Side chains at the interface of a minibinder and L-threonylcarbamoyladenylate synthase

The target is L-threonylcarbamoyladenylate synthase from Acidithiobacillaceae, an enzyme that makes a precursor for tRNA modification. Its site combines hydrophobic side chains on strands with loops rich in lysine and arginine.

Target sequence, possibly one domain of the protein: MPGHTPRRQELRQLVTHLRRGGVIAYPTEGVWGLGCDPRQRRALRRILHLKKRPQHKGVLLIAGRRSETAAFWSDQGISPALLEQYWPGTTLVLPARRQVPTWIRGRHTSVAVRVSNHSGVRALTRAFGSAIVSTSANRAGQQPARDLRTIRRYFGKHLPVLHARLGRQRRPSRIVDARTGQTLRS

Starting binder, 91 residues: KVKLSKKQRKRLAKMLKRLRKIYDASDDDDADEVLKLFAKMFKKFMKKNGLDSPALQGKWPSLARLAYTYLNVSDAGAPPSVDDIMRALNS

Computed backbone of the complex, before any changes:
Amino acid sequence: MPGHTPRRQELRQLVTHLRRGGVIAYPTEGVWGLGCDPRQRRALRRILHLKKRPQHKGVLLIAGRRSETAAFWSDQGISPALLEQYWPGTTLVLPARRQVPTWIRGRHTSVAVRVSNHSGVRALTRAFGSAIVSTSANRAGQQPARDLRTIRRYFGKHLPVLHARLGRQRRPSRIVDARTGQTLRS
Amino acid sequence: KVKLSKKQRKRLAKMLKRLRKIYDASDDDDADEVLKLFAKMFKKFMKKNGLDSPALQGKWPSLARLAYTYLNVSDAGAPPSVDDIMRALNS
């Protein structure tokens, strides 16, 4: 199984960058994403600027393990069986904990969370100790990046990246409301 | 189960694109106003297309909430899909 698990030194460097409010690019199951520390508003603003995206929208959080997401959502009224049915893979819209910043949830009382089984994401969020912001790595009007060459074309040579293989998923993740079980996006 | 004609599906798709434009132009202070507007737009669409039976009354607030929640969390910038709206309407 060649080369898809990041080296420990690379992970330490990326984690240091995240903790300093930096932005990184990383591959996921389907496309490359941009990520940052969700608790640092300045870091999120840098992502939104890179993407030309309005700041009022909520953002997705991604992690390799459920426990890494727990600080962001409340399990009141949430079926454990539904979580097991949909994670890993599906984006769940969950009740946000009261302390979750408005730049993560927007004005909605919910937060979007995906647990991923992608080995690079799992290694990264384990090393970081928490979920990170996840958004597709593209500028407005462009296709999401699917390889490192495209990342460099879009964002330049200095953007730190996680070196791991892109997954084979071709469609965006499903989105389901965890309180109702209602599919928001198939 | 409700089914839409080809023309009705096109009308719904146009409305859903307009919902996205309204959402993209809004800000955080407008959430309740945007939800009310979405509900009115679904109500109008359903009445114009004969989808106002007693079983369907009251569905437009939940459809508005579904569309708004999708637009708030979706990264792709795409409008809600007709198929996902129809699935919710028929649930």

Every structure here is computed, and every statement about binding rests on a prediction, with nothing measured. Each mutant is made from the best design so far, called the parent, and compared with it. Residues belong to the binder unless marked as the target's.

1. What do D27->L, D29->Q, T69->W and D75->S do together? In the loops, D27 has no steady partner, D29 forms a salt bridge with target R107, and D75 hydrogen-bonds to target T135 and S136. T69, in helix 3, rests on target V93 and L184. Prediction: The mutant is expected to be a much weaker binder. It has no reliable pose, and no single mutation can be blamed.

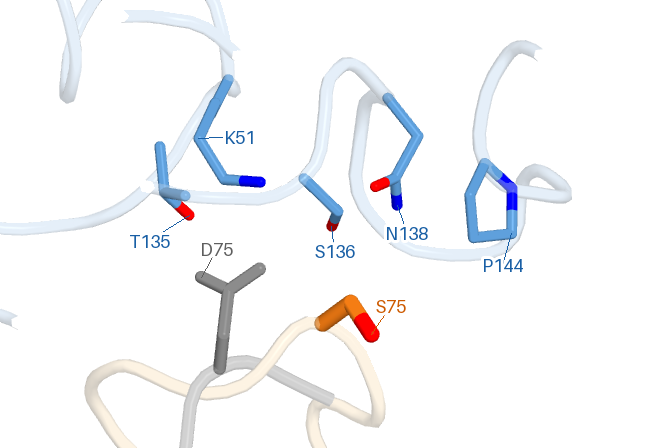
D75->S near target K51, T135 and S136, with the old side chain gray, the new one orange and target residues blue. Throughout, dashed lines are the polar contacts of just the one model drawn; the text goes by what most predictions agree on, which may be fewer bonds.

2. How does L71->Y with D84->S fare? L71, in helix 3, grazes target K57, while D84, in helix 4, lies against target R185 and hydrogen-bonds to target S186. Prediction: The pair is predicted to impair binding severely, leaving the placement uncertain. Serine may be too short to reach target S186, or tyrosine too bulky for its position.

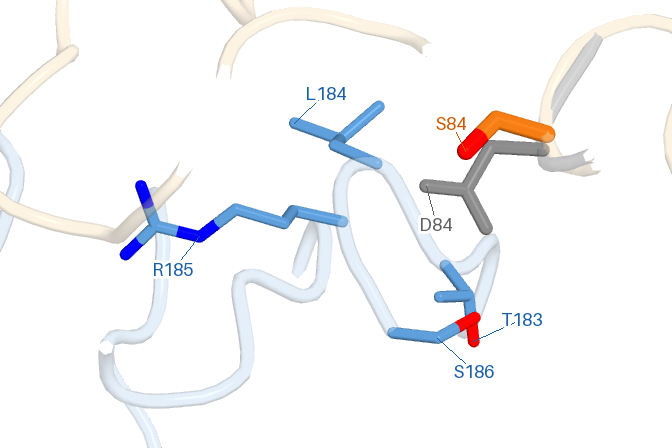
D84->S near target R185 and S186, with the mutant overlaid on the parent's pose.

3. What follows from L66->Q alone? This helix 3 leucine lies against target Q182 and L184. Prediction: Binding is expected to stay about the same, so the parent is kept. Glutamine retains both contacts and hydrogen-bonds to target Q182, but the backbone bond between N72 and target G58 disappears. Gain and loss may cancel.

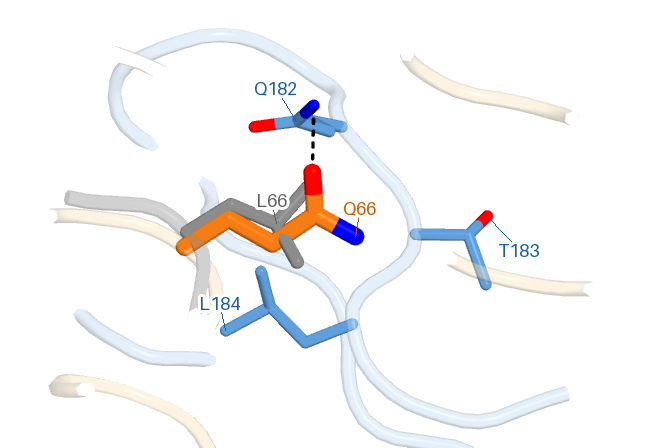
L66->Q beside target Q182, T183 and L184.

4. What about Y23->A, D24->Q, N72->Y and S74->D? In helix 1, Y23 leans on target K57 and D24 pairs with its charge. N72, in helix 3, hydrogen-bonds to the backbone of target G58, and loop residue S74 brushes target R53, I175 and R185. Prediction: This is expected to be a far weaker binder, with no dependable pose. Changing both helix 1 partners of target K57 may contribute.

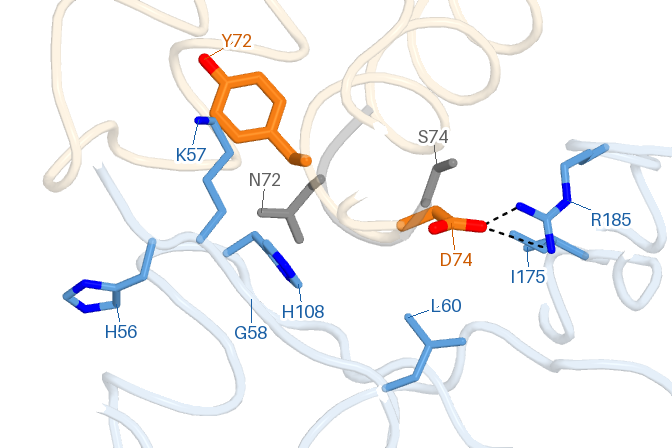
N72->Y and S74->D among target K57, G58, H108 and R185.

5. How do D24->Y, D28->Q, T69->Y and D84->Y affect the complex? D24 pairs with target K57, and loop residue D28 bonds through its backbone to target R107. T69 meets target V93 and L184, and D84 meets target R185 and S186. Prediction: The set is predicted to impair binding greatly. No clear pose emerges, but removing three acids beside a basic surface is a plausible cost.

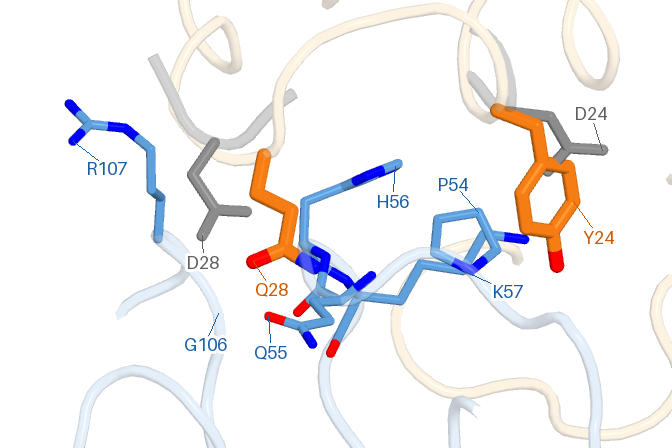
D28->Q and D24->Y near target K57 and R107, overlaid on the parent's pose.

6. What does D75->N do by itself? The aspartate hydrogen-bonds to target T135 and the backbone of target S136. Prediction: The mutant is expected to be a much weaker binder and cannot be placed reliably. Asparagine is nearly the same size but neutral, and replaces an accepting oxygen with a donor group. This suggests that the carboxylate itself matters.

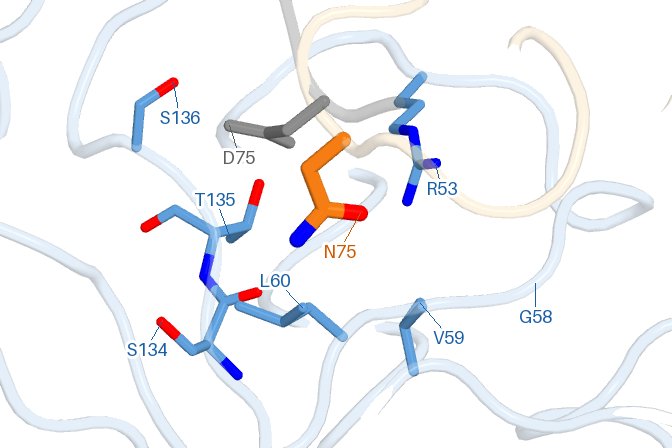
D75->N near target R53, T135 and S136, overlaid on the parent's pose.

7. What happens with D24->N and D29->N? These aspartates form salt bridges with target K57 and R107, respectively. Prediction: The pair is predicted to impair binding, and the pose becomes uncertain. Amides cannot form salt bridges, so lost charge attraction is a likely cause, though either position could be responsible.

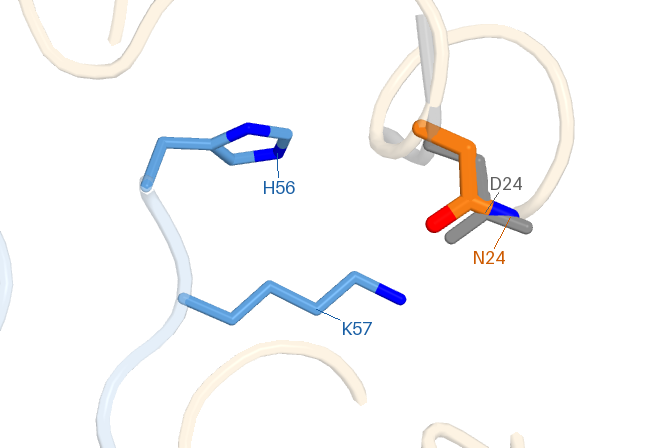
D24->N near target H56 and K57, overlaid on the parent's pose.

8. What is the effect of D28->Y, N72->Y, V73->I and D75->L? D28 contacts target R107, N72 bonds to target G58, and D75 to target T135 and S136. V73, in helix 3, nestles against target V93, A112 and I175. Prediction: A far weaker binder is expected, without a trustworthy pose. Given mutant 6, losing D75 could suffice, so little can be inferred about the other mutations.

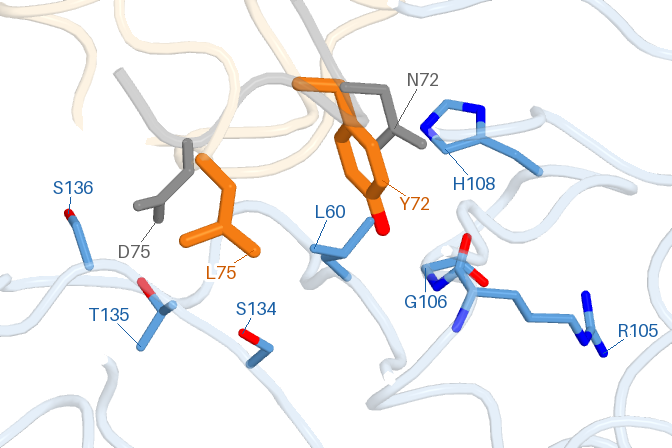
N72->Y and D75->L among target L60, H108, T135 and S136.

9. How does Y70->V with N72->K fare? Y70, in helix 3, spans target I175, L184 and R185, while N72 bonds to target G58 and touches target H108. Prediction: The pair is predicted to improve binding, and this mutant becomes the parent. V70 contacts target L184, and K72 keeps target H108 but loses the bonds to target G58. The D24 backbone gains a bond to target K57, and L66 leaves target Q182. These contacts do not readily explain the gain.

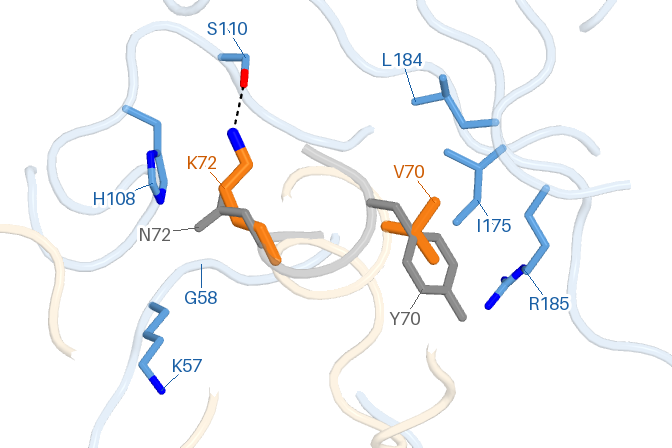
N72->K and Y70->V among target G58, H108, I175 and L184.

10. What does L66->Q do in this parent? The leucine now rests only on target L184. Prediction: The mutant is expected to be a stronger binder and is carried forward. Q66 keeps that contact and hydrogen-bonds to the backbone of target L184. D75 gains a salt bridge with target K51, while D24 loses its backbone bond. The contrast with mutant 3 suggests that the changes at 70 and 72 let glutamine reach a more useful partner.

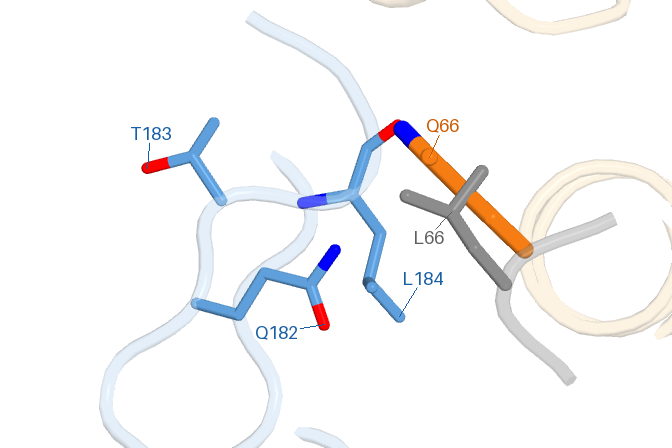
L66->Q alongside target Q182, T183 and L184.

11. What comes of D27->S with Y68->D? D27 skims target Q55 and K57, and Y68, in helix 3, only just reaches target H108. Prediction: The pair is predicted to impair binding sharply. S27 contacts target Q55 and D68 hydrogen-bonds to target H108, while D28 loses its bond to the backbone of target R107. These small shifts hardly explain the drop. Aspartate, a poor helix former, may unsettle helix 3.

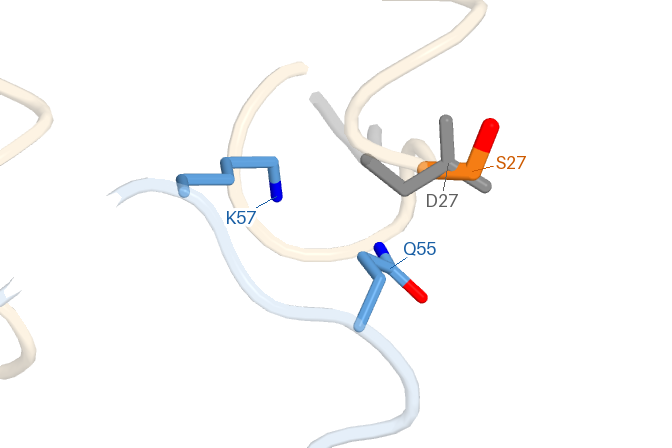
D27->S beside target Q55 and K57.

12. What do S26->T, D27->I, V70->F and D84->V do together? The loop backbone at S26 bonds to target K57, and D27 grazes target Q55 and K57. V70 lies on target L184 and R185, and D84 bonds to target S186. Prediction: The result is expected to be a much weaker binder, with no settled pose. One possible cause is that valine cannot replace the side-chain hydrogen bonds of D84.

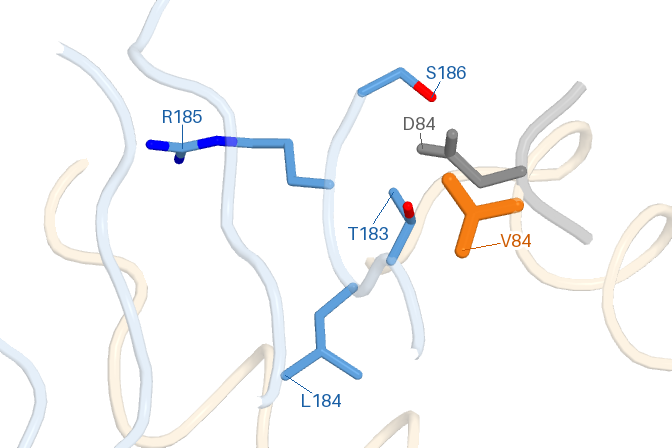
D84->V near target L184, R185 and S186.

13. What about D28->I, Y68->F, D75->T and A76->I? D28 bonds to target R107, and Y68 brushes target H108. D75 engages target K51 and T135, while its loop neighbour A76 lightly meets target R53 and S136. Prediction: These mutations are predicted to impair binding severely. The binder shifts, putting I28 on target K57 and G106, F68 on target H108, and I76 on target P144. T75 scarcely reaches target S136. The added packing apparently cannot replace the polar contacts.

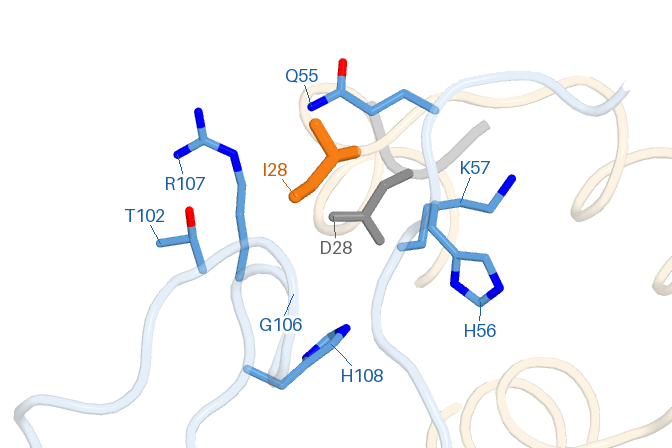
D28->I among target K57, G106 and R107.

14. How do D24->E, D28->W, A76->Y and D84->Q change things? D24 grazes target K57, as A76 does target R53 and S136. D28 bonds to target R107, and D84 to target S186. Prediction: A far weaker binder is expected, and its placement is unresolved. Losing the acids at 28 and 84 may matter, but neither change is isolated.

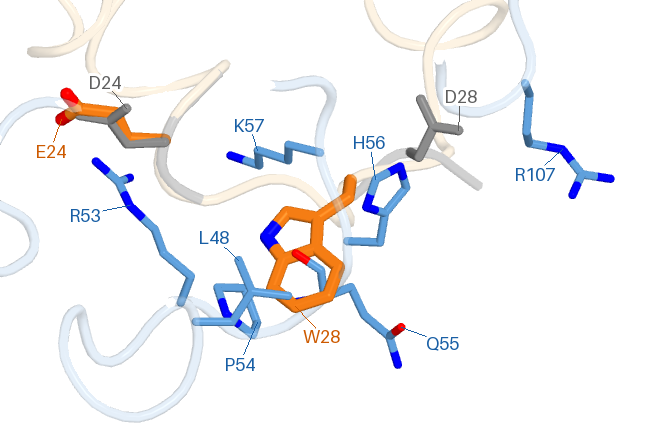
D28->W and D24->E near target Q55, K57 and R107, overlaid on the parent's pose.

15. What does D24->E do alone? The aspartate makes only glancing contact with target K57. Prediction: Expected binding is essentially unchanged, and the parent stays. The E24 backbone bonds to target K57, and the D75 backbone to target S136. Meanwhile D28 loses a bond to target R107, and D75 its bonds to target K51 and T135. Either acid seems acceptable at 24.

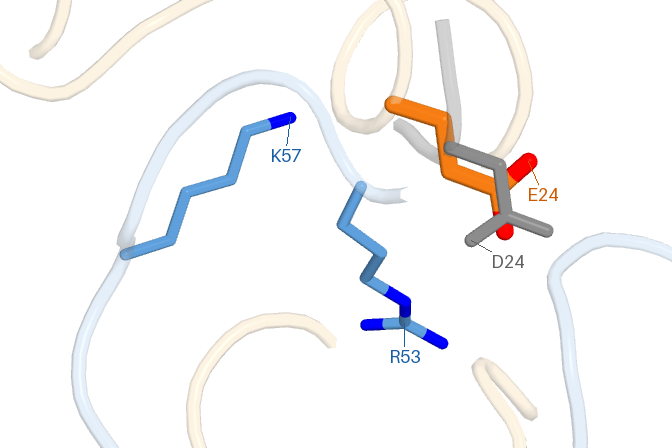
D24->E near target R53 and K57.

16. What follows from Q66->M? Glutamine lies against target L184 and hydrogen-bonds to its backbone. Prediction: The mutation is predicted to impair binding. Methionine preserves the packing but cannot donate that bond. D75 also exchanges partners, but the same exchange is tolerated in mutant 15, so the missing amide is the likelier cause.

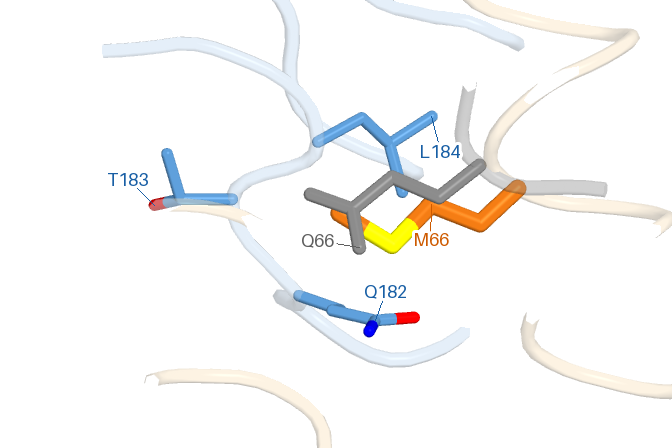
Q66->M beside target Q182, T183 and L184.

17. How does A76->W fare? The alanine sits at the edge of contact with target R53 and S136. Prediction: Binding is predicted to remain much the same, so alanine is kept. Tryptophan reaches target G30, V31, R146, R170, R171 and P172. D75 trades its bonds to target K51 and T135 for a salt bridge with target R114, and the A78 backbone bonds to target R185. The rearrangement may offset the extra packing.

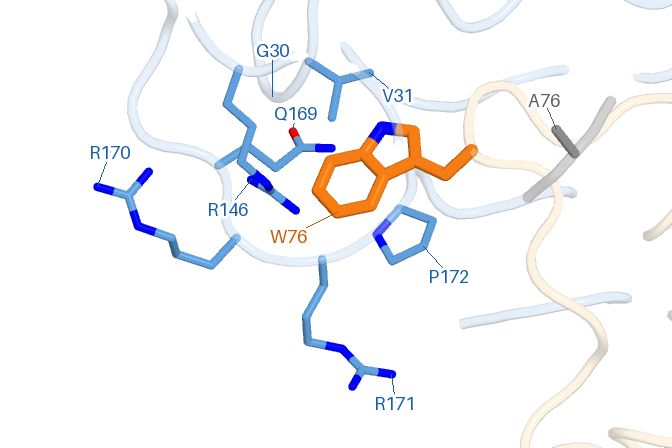
A76->W among target V31, R146, R171 and P172, with the parent overlaid on the mutant's pose.

18. What do Y23->N, S26->E, S74->Y and A78->E do together? Y23 and S26 bond through their backbones to target K57, which the Y23 side chain can also lean on. S74 hydrogen-bonds to target R185, and loop residue A78 brushes it. Prediction: The mutant is expected to be a stronger binder and becomes the parent. Y74 lies against target L48 and R53. Binder backbone bonds link N23 to target K57, E26 to target Q55 and K57, Y74 to target T135, and E78 to target R185. K72 gains contact with target K57 but loses a bond to target R105, and D75 loses its bridge to target K51. Aromatic packing and added negative charge may both help, though their shares are unknown.

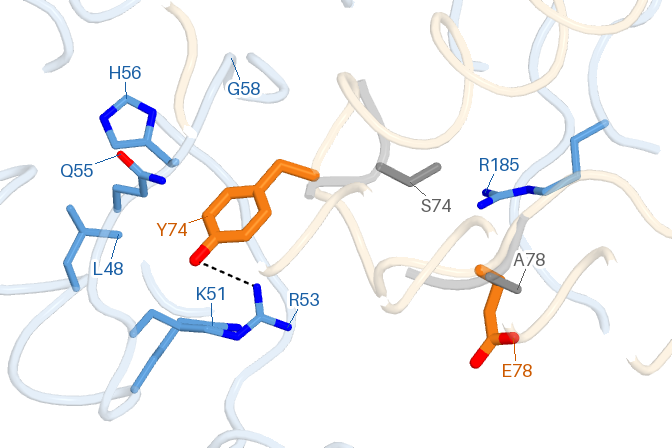
S74->Y and A78->E near target L48, R53 and R185, with the previous parent overlaid on the mutant's pose.

Mutant 18 is the best design overall and is expected to be a much stronger binder than the start, with a confidently modelled interface. It carries Y23->N, S26->E, L66->Q, Y70->V, N72->K, S74->Y and A78->E.

Final sequence: KVKLSKKQRKRLAKMLKRLRKINDAEDDDDADEVLKLFAKMFKKFMKKNGLDSPALQGKWPSLARQAYTVLKVYDAGEPPSVDDIMRALNS

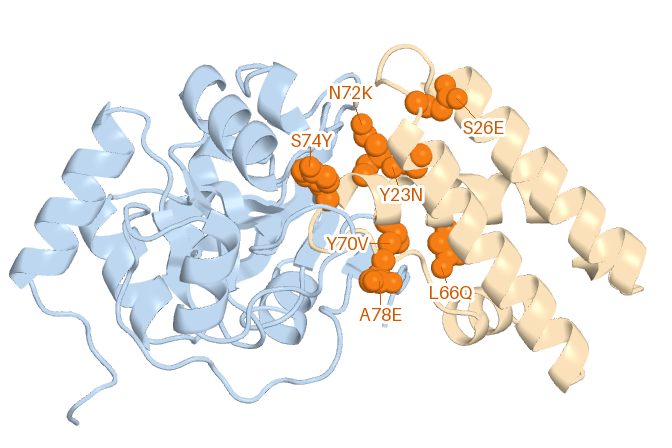
The final complex, with the target pale blue, the binder pale orange and side chains that differ from the start as orange spheres.

What does this target want from a binder? The predictions favor compact side chains on helix 3, with T69, V70 and V73 covering target V93, A112, I175 and L184, and Y68 and K72 flanking target H108. With V70 and K72 present, they favor glutamine at 66, which can bond to the backbone of target L184. The other clear single-position preference is aspartate at 75, near target S136, even though its charged partner varies.

Around this core, the predictions favor acidic loops whose backbones meet target K57, R107 and R185, an aspartate at 84 for target S186, and tyrosine at 74 against target L48 and R53. These preferences rest on combined mutations and are less certain. The same caution applies to avoiding large aromatics at 69 and 72, aspartate at 68, and loss of the acids at 24, 28, 29 and 84. Extra bulk at 76 brings no predicted benefit, and the change most clearly disfavored on its own is neutralizing D75.